# Designing a minibinder for a DUF5082 domain-containing protein

The target is a DUF5082 domain-containing protein, and the sequence used here may be just one of its domains. The site runs along its helices and a connecting loop, mixing hydrophobic side chains with acidic and basic ones.

Target sequence: MSLSEMLHHLHMGIENKRAEFDEMISRLKTAKSNIRTEQDLAQSDIKEIKKPALDSSWKGERGTDFHRHRKDAYSVMHDVVNNEYEKYITEIDQKILHFELKKMELAVASNFAGRAQDVMEKGEDFAKDVKHLIERGWKAL

The binder has 68 residues and forms two helices.

Starting sequence: MVAERLRELRRRFREFIRRNRELAERFQAARDSGGEALDRLYEEAYPLFSLIGPLAAAFAEARRLLDE

Backbone model:
């Protein structure tokens, strides 16, 4: 395998890996959007825990206990909808950032691999031309 | 599929909401009845409210699906 072929293979491998990271980022962004949609729906749902209102029609211990249980359920689910869902989003954003940084590293490596191959092709031909000119020049002298 | 799991858990939560509303309406209708009727409704309501803790825990545990 020639050095030119090895650099081409390396360049293609880097590009394939960049495409894999692009796909992973796309999937994460879609998941984030879908989770935000579910969060919005859940935020609407928790409001239904308190319905129908019972405050004015309840005087007994059992009514007070039932109302207390509804308030507790609301508090628990309010924490889920506002805090637990945000943990999902934070983890997804951290994963996206991780892959974006990996993509940037590979973009630099891809450019280097492409430039190294190009310089070798120009260098060999260029060196031959310069050598000819130098040899011709001092033979005239 | 995290969003699909969260949607499933939200369906379970909406079922709790439905049953909670039904029980609240029955409590309101029985408020003029004797304490025995209210005690029976409370006994029926207690198992329903005991489901919220496990449901909240299921929401937290589903976060493991992000490793996929």
């Amino acid at each position: 395998m020639s050095l030119s072929e090895m650099l081409h293979h390396l360049h293609m491998g880097i590009e394939n890996k960049r495409a894999e990271f692009d796909e992973m980022i796309s999937r994460l962004k879609t998941a984030k959007s879908n989770i935000r949609t579910e969060q919005d729906l859940a935020q609407s749902d928790i409001k239904e825990i308190k319905k129908p209102a019972l405050d004015s029609s309840w005087k007994g211990e059992r009514g007070t206990d039932f109302h207390r249980h509804r308030k507790d359920a609301y508090s628990v689910m309010h924490d889920v909808v506002n805090n637990e869902y945000e943990k999902y989003i934070t983890e997804i954003d951290q994963k996206i950032l991780h892959f974006e940084l990996k993509k940037m590293e590979l973009a630099v490596a891809s450019n280097f691999a492409g430039r190294a191959q190009d310089v070798m092709e120009k260098g060999e031909d260029f060196a031959k031309d310069v050598k000819h000119l130098i040899e011709r020049g001092w033979k005239a002298l | 599929m995290v969003a699909e799991r969260l949607r499933e858990l939200r369906r379970r939560f909406r079922e709790f909401i439905r049953r909670n509303r039904e029980l609240a309406e029955r409590f309101q209708a029985a408020r003029d009845s004797g304490g025995e009727a209210l005690d029976r409704l409370y006994e029926e309501a207690y198992p329903l409210f005991s489901l919220i803790g496990p449901l909240a825990a299921a929401f937290a545990e589903a976060r493991r699906l992000l490793d996929e």

All structures and changes in binding below are a computer model's predictions, not experimental observations. Each step mutates the incumbent, the best design so far, and is judged against it. Mutations always belong to the binder.

## Step 1

Q: Binder Arg10, in helix 1, forms salt bridges with target Glu38 and Asp45 and rests against Leu41 and Ala42. What does Arg10Glu do?

A: It is predicted to diminish binding and is discarded. The glutamate still touches target Ala42 but sits near Asp45, so repulsion probably replaces attraction at this acidic patch.

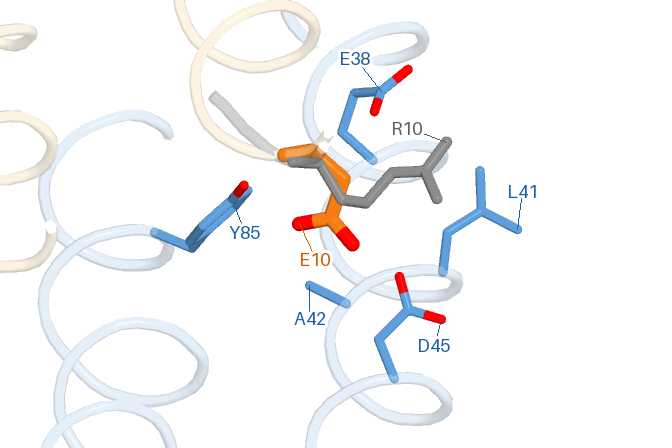
Arg10Glu near target Glu38 and Asp45, with the old side chain gray, the new one orange and target residues blue. These views use one predicted model apiece and draw its polar contacts as dashes; the discussion ignores those that don't recur across predictions.

## Step 2

Q: Binder Arg63, in helix 2, pairs with target Glu84 and Glu91 and lies against Tyr88 and the positively charged Lys87. How does Arg63Lys compare?

A: Predicted binding hardly moves, and the incumbent stays. Lysine touches target Tyr88 and Glu91 without the salt bridges, suggesting that these bring little net benefit.

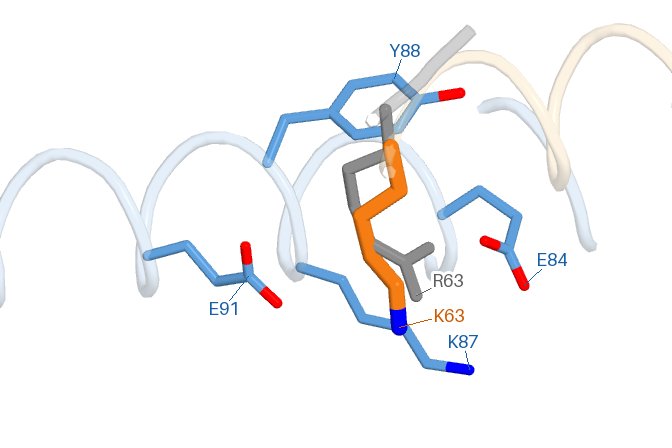
Arg63Lys beside target Glu84, Lys87, Tyr88 and Glu91.

## Step 3

Q: Binder Arg10 engages the acidic patch, Leu23 touches target Phe66, and Ile52 meets target Ala73 and Val76. What follows from Arg10His, Leu23Glu and Ile52Leu?

A: The variant is far inferior by the score and is dropped. It cannot be placed reliably on the target. Losing arginine's charge or putting a carboxylate against an aromatic ring could be responsible, but neither is tested alone.

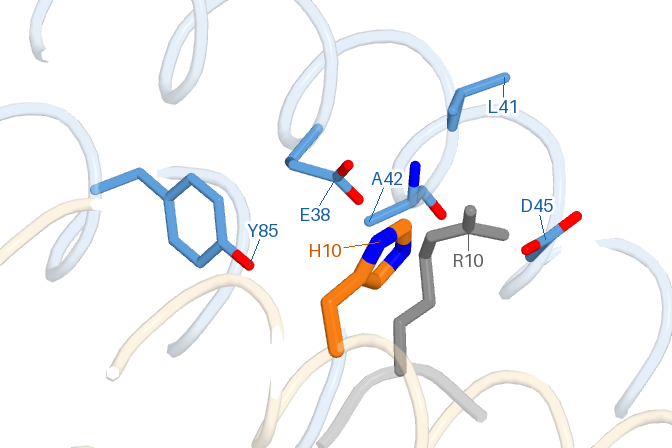
Arg10His with target Glu38, Leu41, Ala42 and Asp45.

## Step 4

Q: Binder Gln28, in helix 1, only grazes target Pro52, Leu54 and Trp58. Does Gln28Arg matter?

A: By the score it is about level, so glutamine remains. Arginine lies against target Pro52 and Trp58, but ordering a long, flexible side chain may offset that contact.

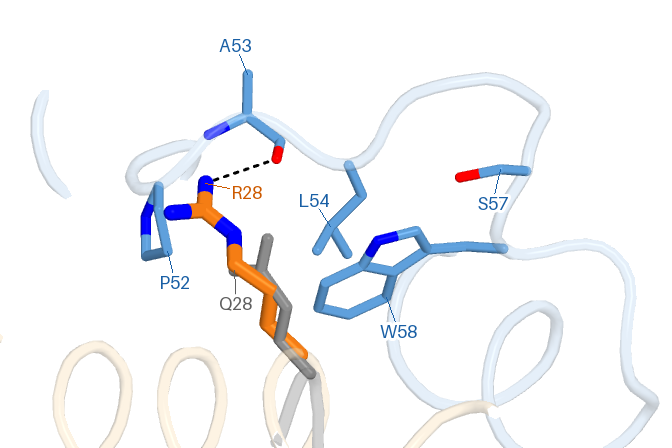
Gln28Arg near target Pro52, Leu54 and Trp58.

## Step 5

Q: Binder Leu6 nestles against target Ile35, Tyr85 and Tyr88. Binder Asp39 pairs with target Arg62, while Ala56 skims target Val76 and Val80. How do Leu6Ala, Asp39Glu and Ala56Arg fare?

A: They are predicted to diminish binding greatly and are rejected. No dependable bound structure emerges. Alanine may leave a hydrophobic gap, and arginine may crowd the target's valines.

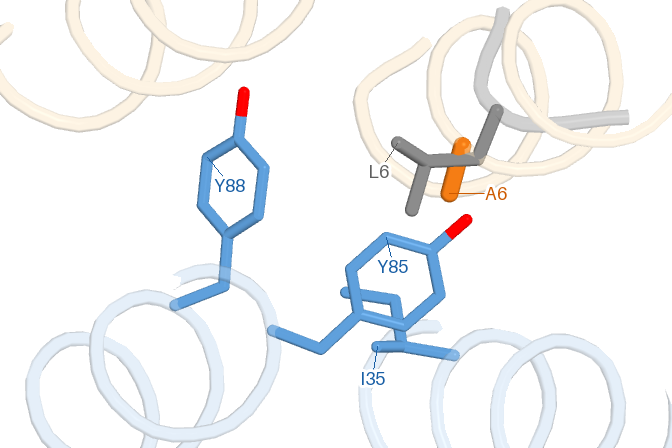
Leu6Ala with target Ile35, Tyr85 and Tyr88.

## Step 6

Q: Binder Phe27, late in helix 1, contacts target Trp58 and Phe66. What is the effect of Phe27Leu?

A: This mutation is predicted to boost binding and joins the incumbent. Leucine keeps both aromatic partners. Elsewhere, binder Asn20 gains a hydrogen bond to target Arg70, and binder Arg31 a salt bridge to target Asp55, though some packing is lost. The smaller side chain may let this end settle more comfortably.

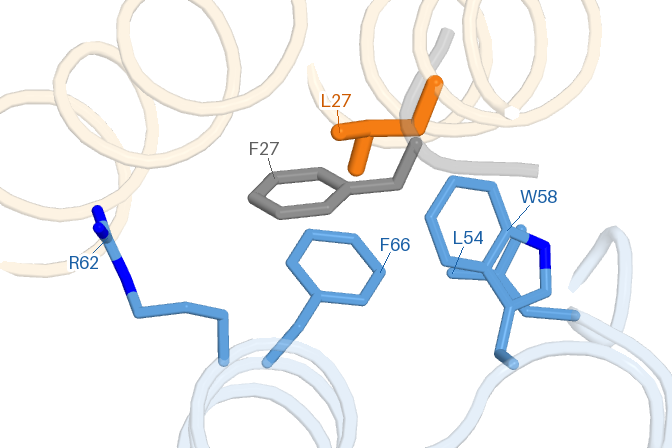
Phe27Leu beside target Trp58 and Phe66.

## Step 7

Q: Binder Gln28 now brushes target Ala53, Leu54, Asp55 and Trp58. What happens with Gln28Asn?

A: Predicted binding is essentially unchanged, and the mutation is not kept. Asparagine hydrogen-bonds to the target backbone at Ala53 and Asp55, perhaps merely replacing bonds to water.

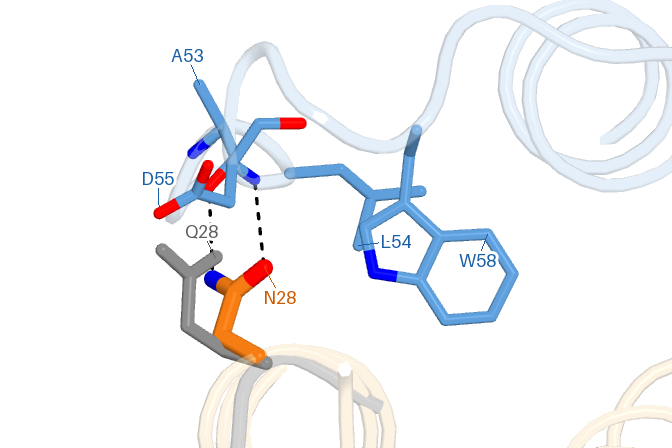
Gln28Asn by target Ala53, Leu54, Asp55 and Trp58.

## Step 8

Q: Binder Arg21 pairs with target Glu48 and touches Pro52. Binder Leu23 and Ala24 meet target Phe66, with the alanine also touching Pro52. What do Arg21Phe, Leu23Trp and Ala24Ile do?

A: By the score they are greatly inferior, so the incumbent stands. Phenylalanine meets target Lys51 and Pro52, and the other two keep their partners. However, binder Asn20 loses its bond to target Arg70, and binder Leu27 leaves target Phe66. The combined bulk may wedge the surfaces apart.

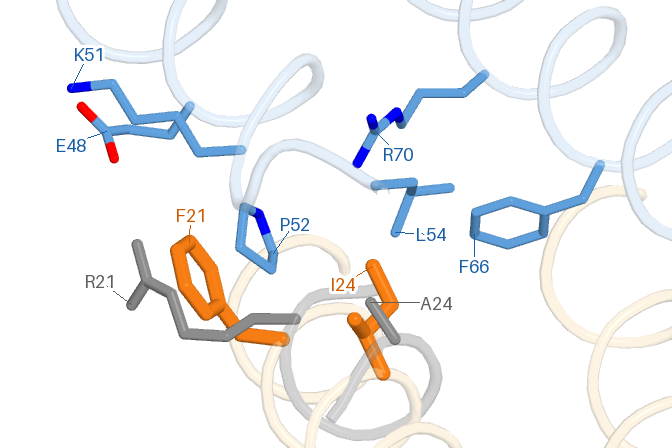
Ala24Ile and Arg21Phe near target Glu48, Lys51, Pro52 and Phe66.

## Step 9

Q: Binder Phe13 sits among target Asp45, Ile46, Ile49 and Met77. Binder Arg63 contacts target Lys87, Tyr88 and Glu91, while the binder's terminal Glu68 has no lasting partner. What comes of Phe13Leu, Arg63Ala and Glu68Gln?

A: The result is a near tie by the score, and none is retained. Leucine keeps only target Met77, and alanine only Tyr88. Binder Phe16 and Ile17 now reach target Ile49, possibly compensating for the missing ring.

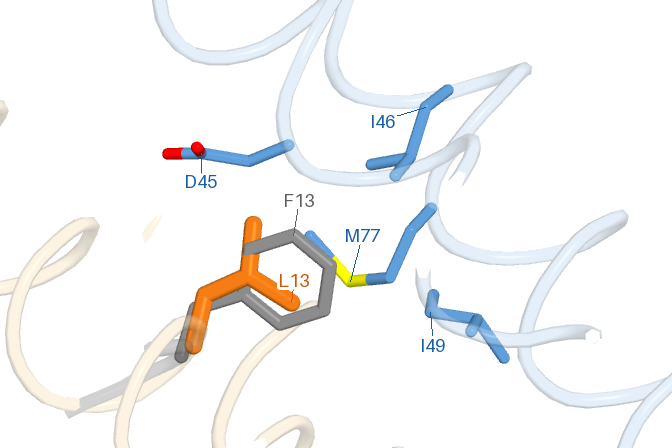
Phe13Leu among target Asp45, Ile46, Ile49 and Met77.

## Step 10

Q: Binder Asn20 hydrogen-bonds to target Arg70 and the backbone of Ile49. How does Asn20Gln perform?

A: Little changes in predicted binding, so asparagine stays. Glutamine holds target Arg70 and moves its backbone bond to Lys51, suggesting that either amide can bridge this gap.

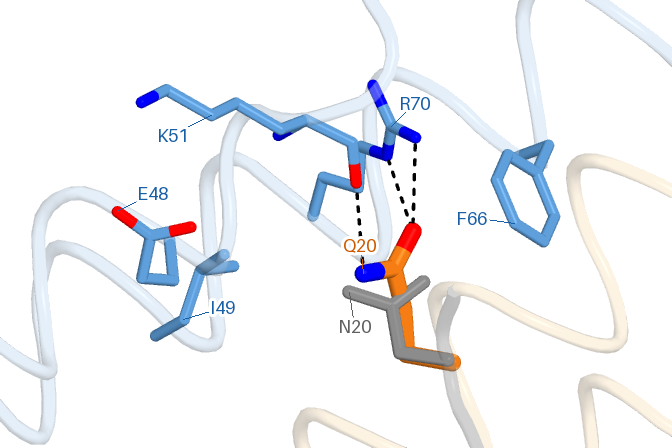
Asn20Gln with target Ile49, Lys51 and Arg70.

## Step 11

Q: Binder Leu6 meets target Ile35, Tyr85 and Tyr88. Binder Arg10 pairs with the acidic patch, and Ala56 grazes target Val76 and Val80. What about Leu6Phe, Arg10Glu and Ala56Ser?

A: The set is predicted to diminish binding sharply and is discarded. Phenylalanine loses target Ile35, and serine still makes scant contact. Glutamate hydrogen-bonds to target Tyr85 but faces Glu38 and Asp45. Given step 1, repulsion probably contributes.

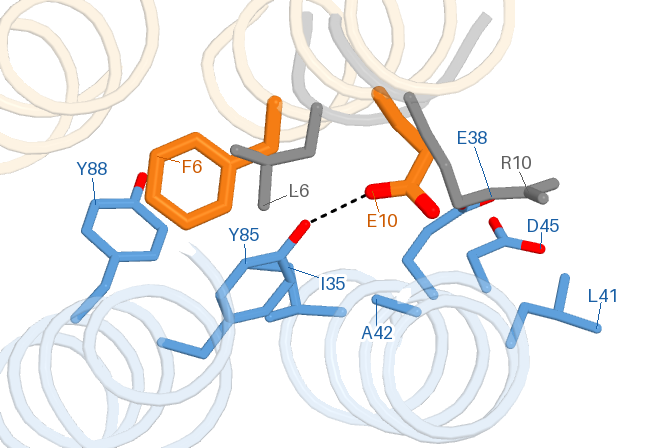
Arg10Glu and Leu6Phe near target Ile35, Glu38, Asp45, Tyr85 and Tyr88.

## Step 12

Q: Binder Asn20 links target Ile49 and Arg70, Ala56 skims the target's valines, and Arg63 pairs with target Glu91. Where do Asn20Asp, Ala56Val and Arg63Asn lead?

A: The design is much inferior by the score and is set aside. Aspartate forms a salt bridge with target Arg70, valine presses on target Val76 and Val80, and asparagine touches target Tyr88. The bond to the target's Ile49 backbone disappears, plausibly because a carboxylate cannot donate a hydrogen bond, but the contacts do not single out a cause.

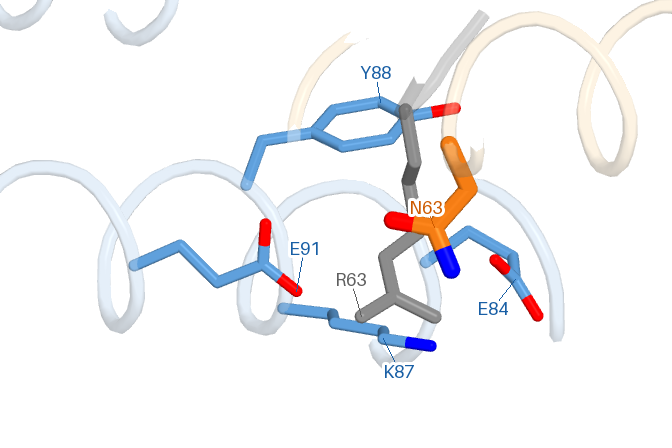
Arg63Asn beside target Lys87, Tyr88 and Glu91.

## Step 13

Q: Binder Arg21 has a salt bridge to target Glu48 and leans on Pro52. What does Arg21Trp change?

A: Predicted binding holds roughly steady, as does the incumbent. Tryptophan trades the salt bridge for packing against target Lys51 and Pro52. An aromatic ring seems tolerable here, which shifts suspicion in step 8 toward binder positions 23 and 24.

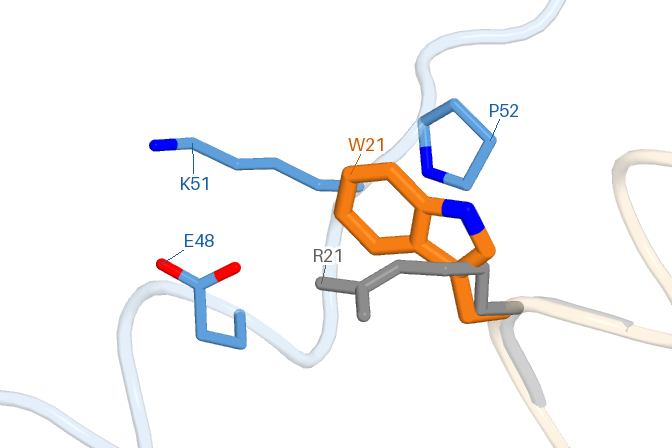
Arg21Trp by target Glu48, Lys51 and Pro52.

## Step 14

Q: Binder Met1 scarcely reaches target Ala31, and Leu6 lies against target Ile35, Tyr85 and Tyr88. Binder Phe59 covers target Met77, Val80 and Tyr85, and its backbone bonds to Tyr88. How do Met1Leu, Leu6His and Phe59Ile compare?

A: Together they are predicted to diminish binding severely, and none survives. The bound arrangement is too uncertain to interpret. A polar histidine and the loss of phenylalanine's ring may disrupt the hydrophobic cluster around the target's tyrosines.

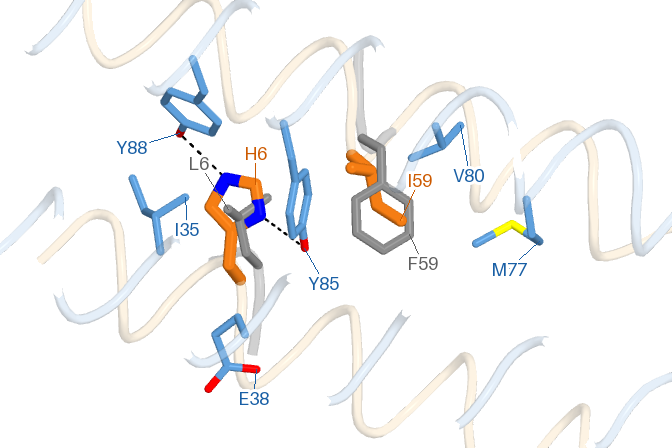
Leu6His and Phe59Ile with target Ile35, Met77, Val80, Tyr85 and Tyr88.

## Step 15

Q: Binder Ala3 touches target Asn34, Asp32 in the binder's loop has no steady partner, and binder Arg63 meets target Lys87, Tyr88 and Glu91. What results from Ala3Val, Asp32Gly and Arg63Ala?

A: Superior by the score, this design becomes the incumbent. Valine spans target Ala31, Asn34 and Ile35. Alanine keeps target Tyr88, shedding both the Glu91 salt bridge and the like charge near Lys87. Added packing, reduced repulsion or a more flexible loop could each help, and their effects cannot be separated.

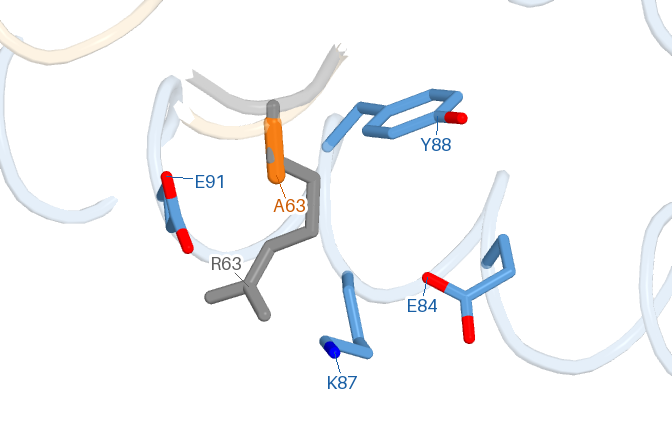
Arg63Ala near target Lys87, Tyr88 and Glu91.

## Step 16

Q: Binder Ala24 now touches target Pro52 and Leu54. Binder Arg31 bonds to target Ser57 and rests on Trp58, while binder Tyr42 meets target Arg62, Gly63 and Phe66. How do Ala24Val, Arg31Pro and Tyr42Phe fare?

A: They prove far inferior by the score and are dropped. Valine adds target Trp58 and Phe66, proline only brushes target Ser57, and phenylalanine meets target Trp58 and Arg62. Binder Asn20 loses its hydrogen bonds to the target. Bulk at position 24 may displace it, echoing step 8, although proline could also distort the loop.

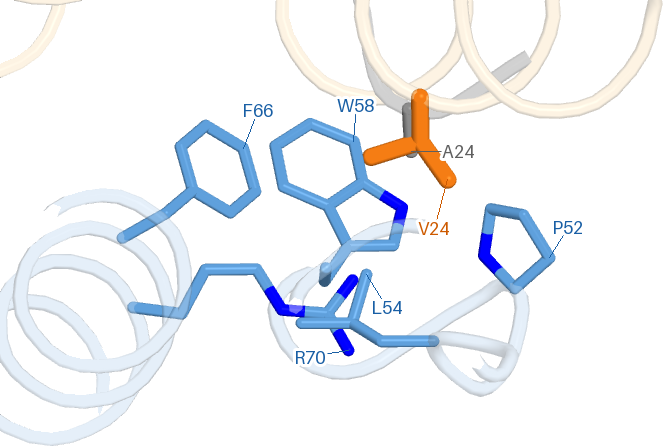
Ala24Val among target Pro52, Leu54, Trp58 and Phe66.

## Step 17

Q: Binder Tyr42 lies on target Arg62, Gly63 and Phe66, while binder Tyr46 lacks a consistent partner. Binder Leu66 touches target Tyr88, Glu91 and Ile92, and its backbone bonds to Lys95. What do Tyr42Phe, Tyr46Glu and Leu66Phe do?

A: The score finds them about equal to the incumbent, which stays. Binder Phe42 meets target Trp58 and Arg62, Glu46 grazes target His69, and binder Phe66 adds packing against target Lys95. Tyr42Phe thus seems unlikely to explain step 16 by itself.

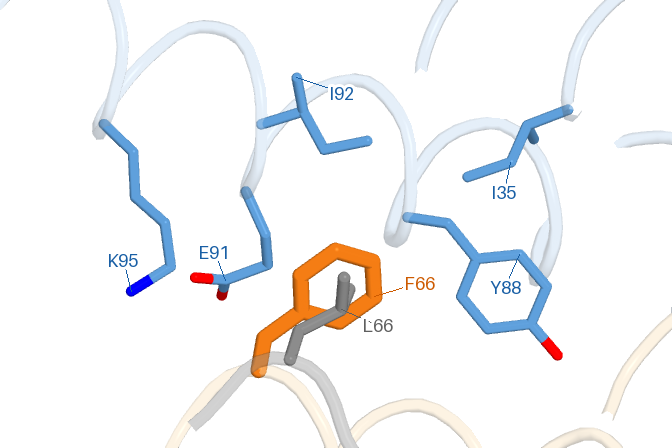
Leu66Phe beside target Tyr88, Glu91, Ile92 and Lys95.

## What this target wants from a binder

The best design overall comes from step 15. It carries Ala3Val, Phe27Leu, Asp32Gly and Arg63Ala, and is predicted to bind better than the start.

Final sequence: MVVERLRELRRRFREFIRRNRELAERLQAARGSGGEALDRLYEEAYPLFSLIGPLAAAFAEAARLLDE

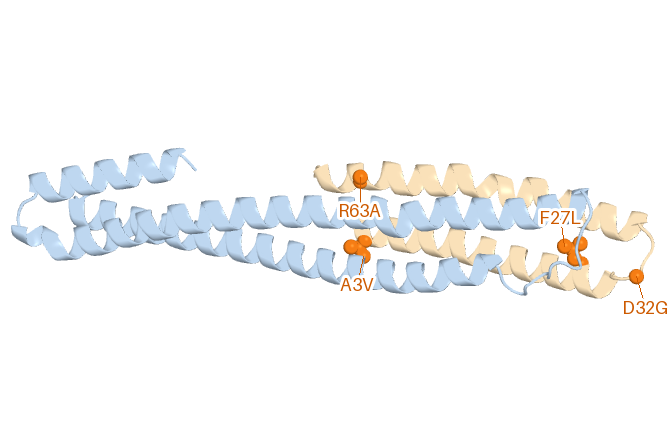
The final complex, with the target pale blue, the binder pale orange and side chains that differ from the start as orange spheres.

The predictions favor a long hydrophobic face. At one end, binder Val3, Leu6, Phe59 and Leu66 cover the region around target Ile35, Tyr85 and Tyr88. In the middle, binder Phe13, Phe49 and Ile52 cover target Ile49, Ala73 and Met77. At the other end, target Trp58 and Phe66 prefer leucine to phenylalanine at binder position 27, the only gain traced to a single mutation.

Among the binder's polar residues, the predictions favor arginine at position 10, facing target Glu38 and Asp45, and an amide at position 20, linking the target backbone to Arg70. Salt bridges from binder positions 21 and 63 appear dispensable, and extra contacts from position 28 bring no clear predicted gain.

The clearest thing to avoid is a negative charge at binder position 10. More tentatively, because the evidence comes from combined mutations, the predictions favor keeping Leu6 and Phe59 and avoiding larger side chains in place of Ala24 and Ala56.